The target is an ATPase from Enterobacteriaceae.

Target sequence: MHQSGSVSLCRSAISVLVATALYSPIALASTVEYGETVDGVGLEKDIQLVYGTANNTKINPGGEQHIKEFGVSSNTEINGGYQYIEMNGTAEYSVLNDGYQIVQMGGAVNQTTLNNGVLQVYGARLAP

Starting minibinder sequence: QIIFKWFKAGNSPPNLDPAGPNLPATITIRVEDGNVEIEVEPEEESEEIEEAIEELVEAIIEAFQQ

Co-folded model of the target and the binder:
């Protein structure tokens, strides 16, 4: 017996596809351009792309900071959310109180204070 | 409050010399309510890498015990 529910499922599938398209991630992204400096930005459910310099950023739950090539972040406070340091990006004096600091291959971090949360380092390099 | 000493030596940013040696491993440090868990996932197994991992873990533990 063919599944009559398949027809109903197809209609449900169409509804799901429409809902999925409407719920596509709406990431509010801002860019700190090369040569630009920003100070004191709070990130909640949005993304900061740093090619320049970001000082005193606060990353709260749902927020993400992505330090791009040659980008620098200083004194970032991670209170639940993600800081990604990409190749040739640098994060200095970060404080991790909750959430994640992720150092991707070729990224650099120094003087991170880990109070609570997760620090992950890909391709770790040890300084003797 | 815990500061990773492995980035404070000499006040030089690490990884500014991409020609320097790498420990081919992914390191995960998880701190929850004062408990520290360290997981190291090497890309290959060798006696030299295992020794480097042990030295790294000891250095991390020492940094958390200051």

All structures and binding effects here are computed, not measured, and may be mistaken.

Q: Does F7K+N22D weaken the starting binder's predicted binding?

A: No, it looks unaffected. In a binder loop, D22 replaces asparagine's hydrogen bond to target R125 with packing and a salt bridge. K7 loses phenylalanine's faint contact with target V109 and N110, and the pose shifts. The starting sequence remains the working design, the best so far and the base for the next mutant.

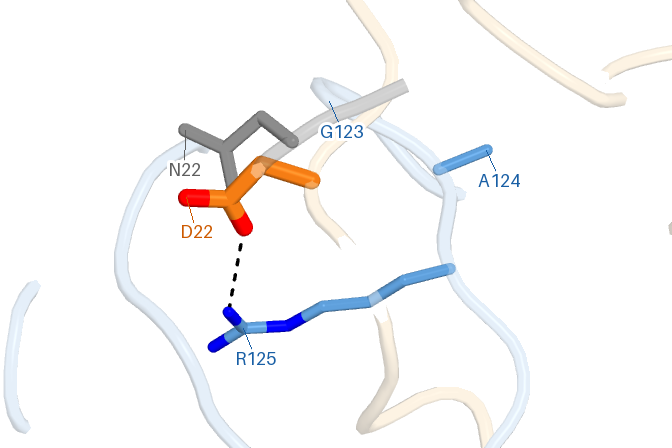
N22D is shown with target G123, A124 and R125, the old side chain in gray, the new in orange and target residues in blue. Dashes in these pictures mark polar contacts in a single prediction; the text follows the consensus of the predictions, so the two can differ.

Q: Would A25Q+T26G bind better or worse than the working design?

A: Worse, by prediction. Both positions lie in binder strand 3, which pairs with a target strand. Q25 keeps the backbone hydrogen bond to target G123 but loses the one to A124, and the pose shifts. G26 gives up threonine's packing against target Q120 and Y122, and its flexibility may also loosen the strand.

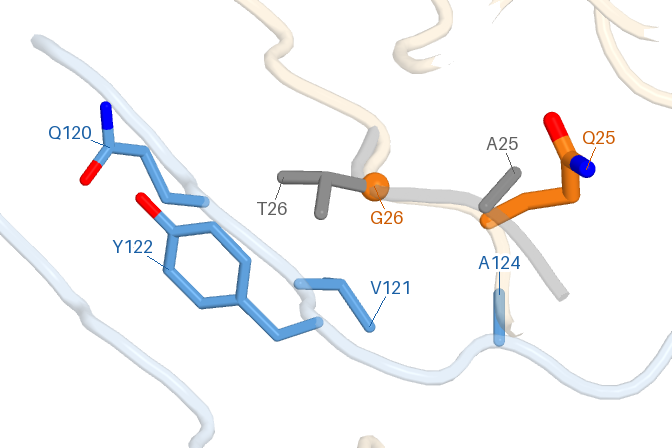
A25Q+T26G is shown with target Q120, V121, Y122 and A124.

Q: How does F4L+V31S affect the thermodynamic favourability of binding?

A: It is predicted to fall. In binder strand 1, L4 loses phenylalanine's backbone bond to target T112 and its packing against L119. In strand 3, S31 trades packing against target N116 for a hydrogen bond to the N115 backbone. Binder F64 also leaves target L114, so reduced hydrophobic contact is a plausible cause.

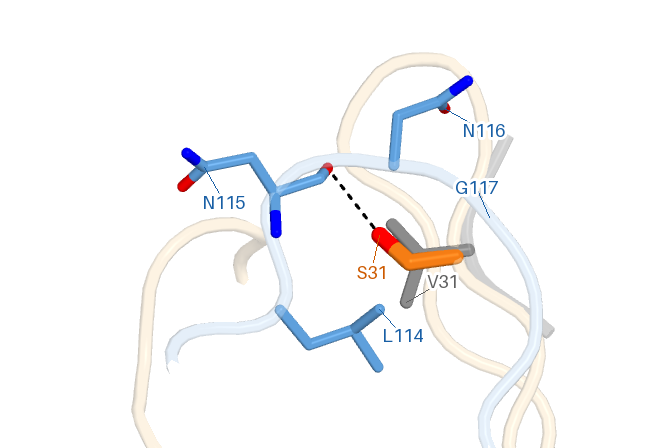
V31S is shown with target L114, N115, N116 and G117.

Q: For binding, is A25S+I27K an improvement or a regression?

A: A large predicted regression. Binder A25 and I27 pair their backbones with target G123, A124 and V121, and I27 rests against A124. The mutant cannot be placed reliably, so its contacts are unknown. Burying lysine's charge at a nonpolar site could be costly, though serine may contribute too.

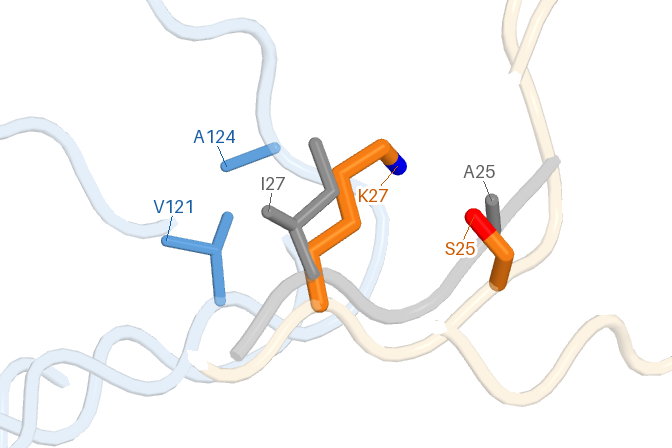
A25S+I27K is shown with target V121 and A124.

Q: Does F7W+P18D+I29W weaken binding?

A: Yes, the prediction says it does. Beforehand, binder F7 grazes target V109 and N110, the P18 backbone bonds to target R125, and I29 nestles against target L114 and L119. Tryptophan may be too bulky at position 29, but with three mutations and no dependable pose, that is a guess.

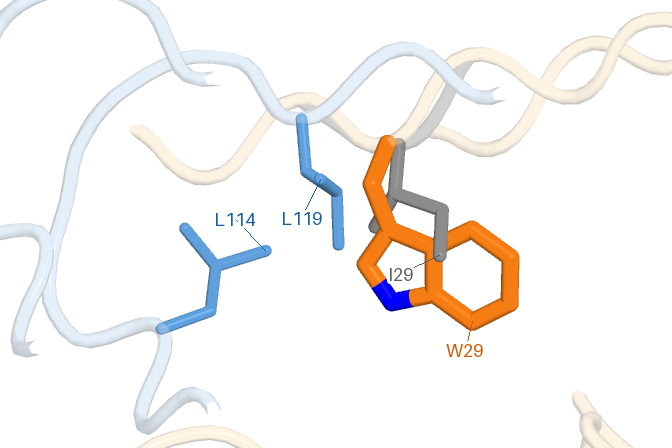
I29W is shown with target L114 and L119.

Q: Would N15E+P21Q+V31L bind better or worse than the working design?

A: It is expected to bind worse. Of these binder residues, only V31 is well engaged, touching target L114 and N116 and pairing with G117. Leucine has a different shape and favors strands less than valine, which might matter, but the mutant's placement is too uncertain to show a cause.

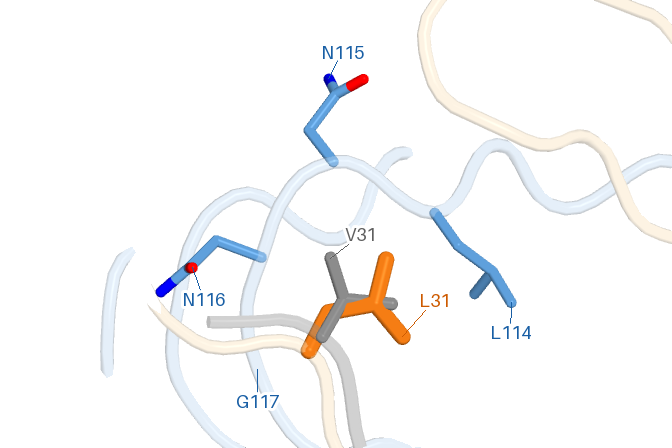
V31L is shown with target L114, N115, N116 and G117.

Q: What does P18L+P21M+I27L do to the favourability of binding?

A: It rises greatly in the prediction, and this becomes the working design. In binder strand 2, P18 offered a backbone bond to target R125. L18 instead pairs with the backbone of target V109 and packs against V109 and L119. Binder M21 and L27 both lean on target V121, with L27 keeping its backbone bond there.

The pose shifts: binder P13 meets target T113 and N115, and binder P14 bonds to target L114, which loses contact with binder F64. Proline has no backbone NH, so replacing it may help strand 2 pair with the target, although no mutation is isolated here.

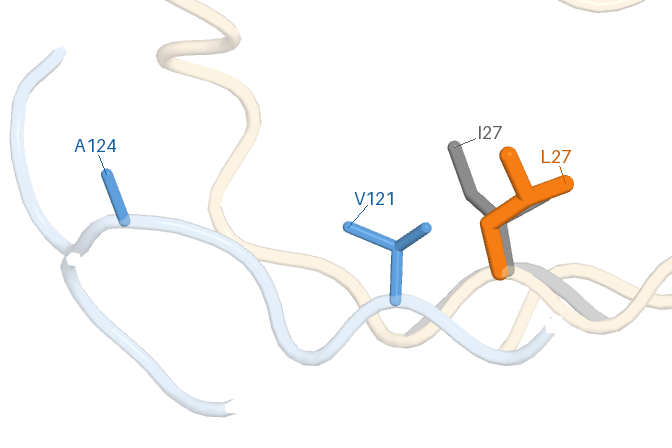
I27L is shown with target V121 and A124.

Q: Is L16P+D17G+P42V an improvement or a regression?

A: A severe regression in modelled binding. Binder L16 pairs its backbone with target Q111 and T112, whereas P16 and G17 hold no lasting contact. The pose shifts, binder P14 loses its bond to target L114, and binder V42 only brushes target L126. Proline and glycine, both poor strand formers, probably disrupt strand 2.

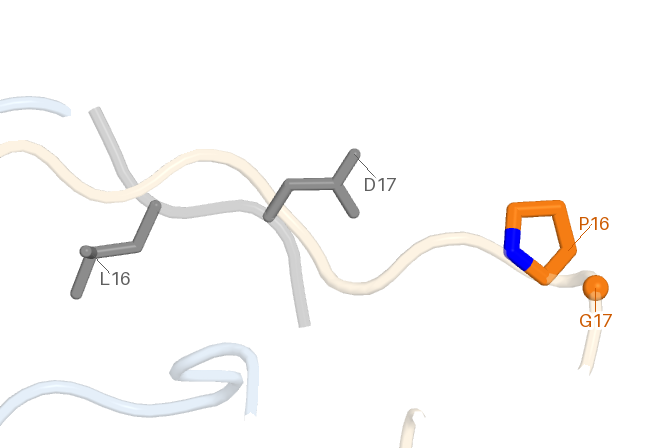
L16P+D17G is shown with the old binder laid onto the new pose and no target residue near enough to draw.

Q: Does N22D+A25L weaken binding?

A: No, it strengthens predicted binding, and both mutations join the working design. Binder L25 keeps the backbone bond to target G123 and adds packing against A124, while D22 only skims target G123. Binder L16 and F64 gain contact with target L114, though L27 stops packing against target V121. Leucine's larger nonpolar surface is a plausible contributor, but it is not tested alone.

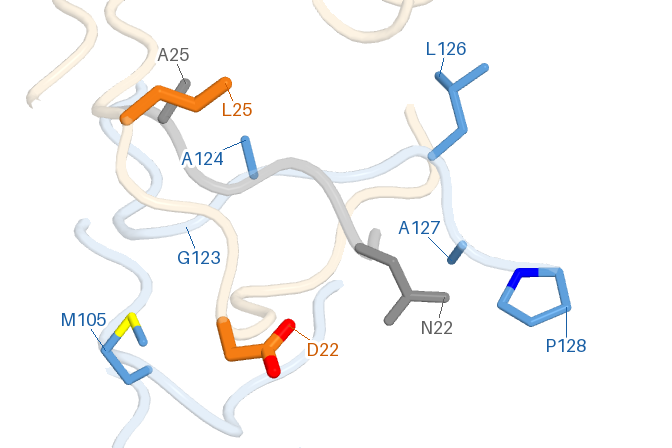
N22D+A25L is shown with target M105, G123, A124 and L126 to P128.

Q: Would N15E+L25R+L56F bind better or worse than the working design?

A: Far worse, as computed. Binder E15 loses asparagine's hydrogen bond to target T113 and its packing against Q111. Binder R25 exchanges packing against target A124 for hydrogen bonds. In the binder helix, F56 adds contact with target R125, but A59 leaves target L126. The new contacts apparently cannot make up for those lost.

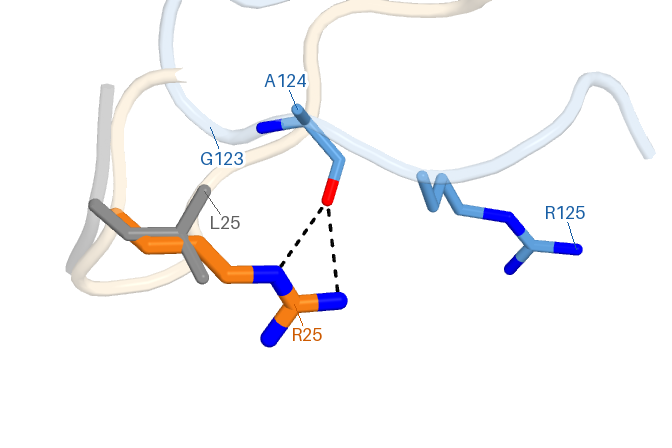
L25R is shown with target G123, A124 and R125.

Q: How is the favourability of binding affected by L16V+L18E?

A: It is predicted to drop sharply. Both binder leucines pair with the target backbone, with L16 covering target L114 and L18 now sitting among target L119, V121 and L126. Neither replacement keeps a stable contact, and the binder adopts a different pose. Glutamate's charge probably suits that hydrophobic cluster poorly.

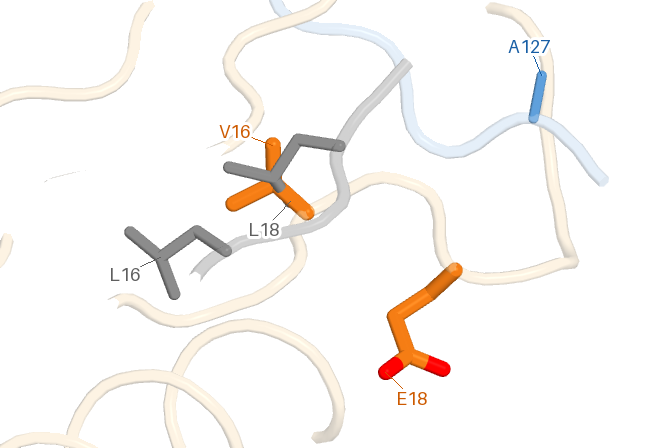
L16V+L18E is shown with target A127, the old binder laid onto the new pose.

Q: Is L16F+V31N an improvement or a regression?

A: Neither; predicted binding is on par, so the working design stands. Binder F16 keeps leucine's contacts and also reaches target L119. Binder N31 still touches target L114 and pairs with G117, swapping N116 packing for a bond to the N115 backbone. Preserved strand pairing may explain the tolerance.

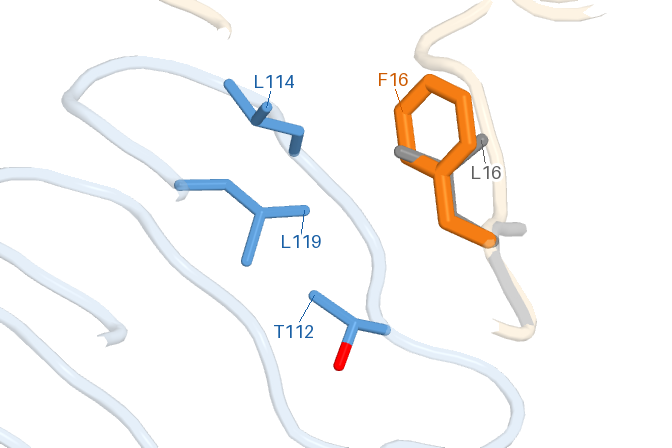
L16F is shown with target T112, L114 and L119.

Q: Does D17G+M21P weaken binding?

A: Yes, according to the prediction. Binder G17 keeps the backbone bond to target A127 but loses aspartate's bond to Q111. Binder P21 loses methionine's backbone bond to target G123 and most of its contact with R125. Between them, binder A19 and G20 release target A108 and G106, suggesting that the whole segment loosens.

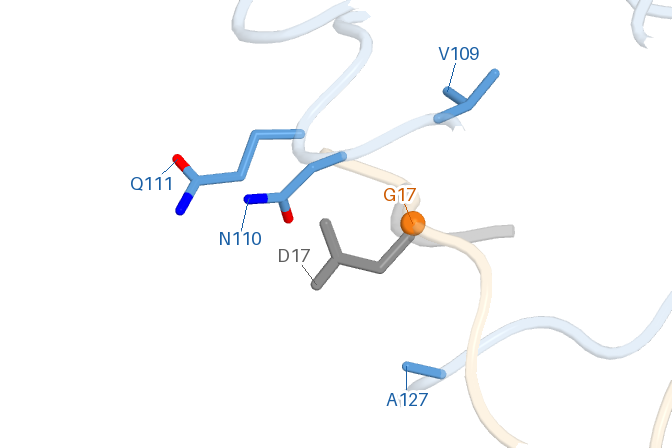
D17G is shown with target V109, N110, Q111 and A127.

Q: Would P14A+A19K+M21P bind better or worse than the working design?

A: Much worse, in the model. Binder A14 retains the backbone bond to target L114, but K19 loses alanine's packing against target A108. Binder P21 again lacks the bond to target G123. That repeated loss casts suspicion on proline, although M21P is never tried alone.

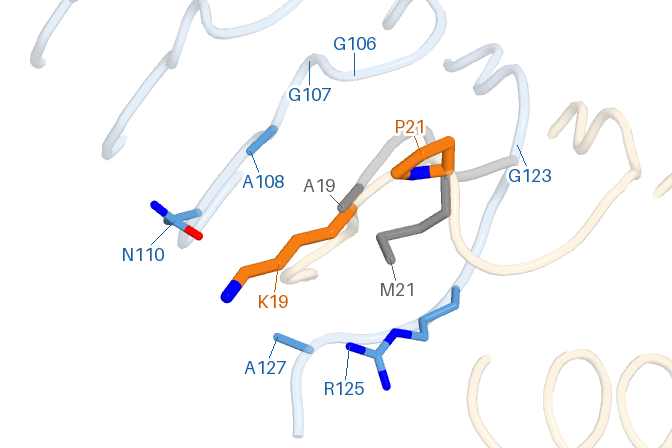
A19K+M21P is shown with target G106 to A108, N110, G123, R125 and A127.

Q: How does T28Y+D33L affect the favourability of binding?

A: It is predicted to stay about level, and neither mutation is kept. Binder Y28 packs against target Q120 where threonine made a hydrogen bond, while binder T26 loses its contact there. Binder position 33 bonds to target N116 through its backbone, which leucine can supply just as aspartate does.

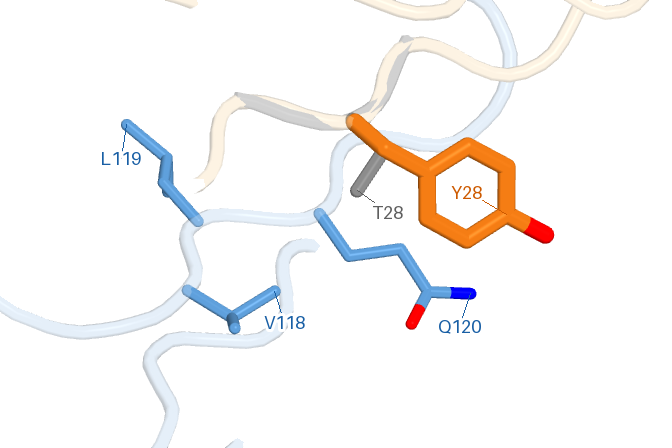
T28Y is shown with target V118, L119 and Q120.

Q: Is A19F+E32L an improvement or a regression?

A: A regression in computed binding. Binder F19 keeps alanine's contacts with target A108, R125 and A127 and adds P128. Binder position 32 hardly reaches target N116 with either side chain. The contacts do not explain the decline, a reminder that touching more of the target need not help.

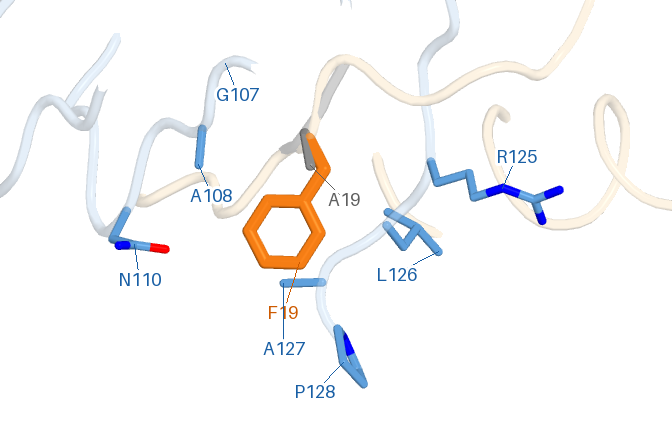
A19F is shown with target G107, A108, N110 and R125 to P128.

Q: Does L25G+E32L+D33L weaken binding?

A: Yes, it is expected to. Binder G25 still pairs with target G123 but has no side chain to rest on A124, and binder L23 leaves target R125. Contacts at binder positions 32 and 33 are unchanged. Lost packing is a reasonable explanation, though E32L also appears in the previous mutant and may share the blame.

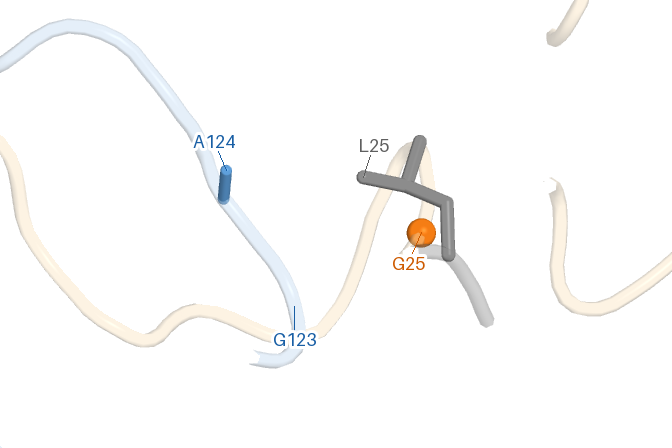
L25G is shown with target G123 and A124.

Q: Would F7K+E45L bind better or worse than the working design?

A: Better, by prediction, and both mutations are kept. Neither binder position, 7 in strand 1 or 45 in a loop, holds a steady contact with the target before or after. Binder L56 gains packing against target R125, while F64 leaves target L114. These small changes do not clearly explain the gain, which may be indirect.

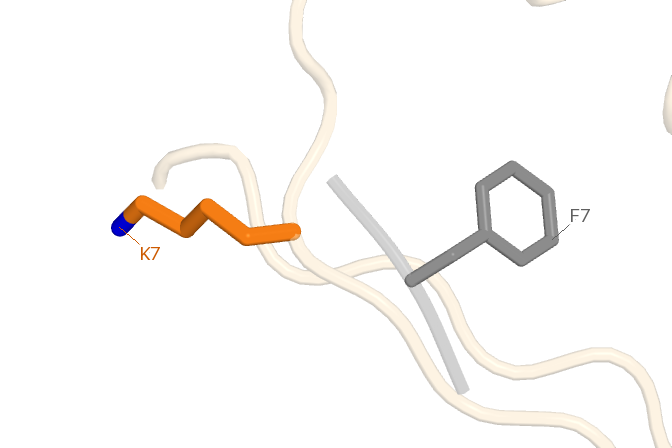
F7K is shown with the old binder laid onto the new pose and no target residue near enough to draw.

The best design overall carries F7K+P18L+P21M+N22D+A25L+I27L+E45L. It is predicted to bind far better than the starting design, and its interface is modelled with confidence.

Final sequence: QIIFKWKKAGNSPPNLDLAGMDLPLTLTIRVEDGNVEIEVEPEELSEEIEEAIEELVEAIIEAFQQ

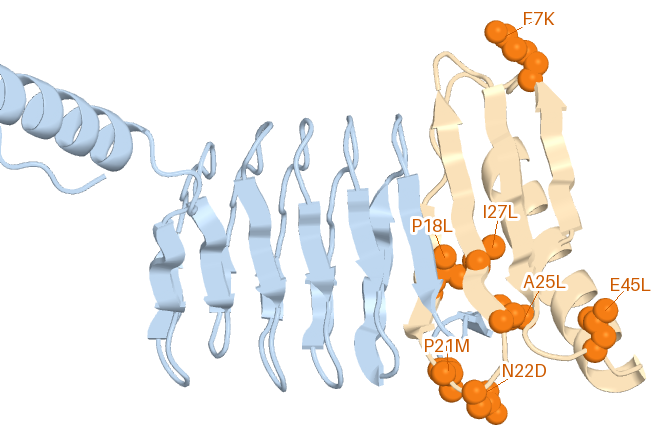
The whole final complex is shown with the target pale blue, the binder pale orange and side chains that differ from the start as orange spheres.

Against this target, the predictions favor a binder that pairs two strands with the target's backbone. Binder residues 14 to 20 run along target L114 to G106, and residues 25 to 31 run along target G123 to G117. Binder positions 17, 19 and 21 add backbone bonds to target A127, R125 and G123.

On that framework, they favor hydrophobic side chains: leucine or phenylalanine at binder position 16 against target L114, leucine at 18 among target L119, V121 and L126, leucines at 25 and 27 against target A124, and isoleucine at 29 against target L114 and L119. Binder L56 and A59 cover target L126 from the helix. The best design also keeps a small alanine at 19 and methionine at 21, with polar N15 and D17 bonding to target Q111 and D22 forming a salt bridge with target R125. Binder positions 28, 31 and 33 accept some variation.

Since the mutations always come in groups, the cautions are inferences. The predictions argue against new prolines or glycines in the pairing strands, proline at 21, charges at 18, 25 or 27, and bulky replacements at 19 or 29.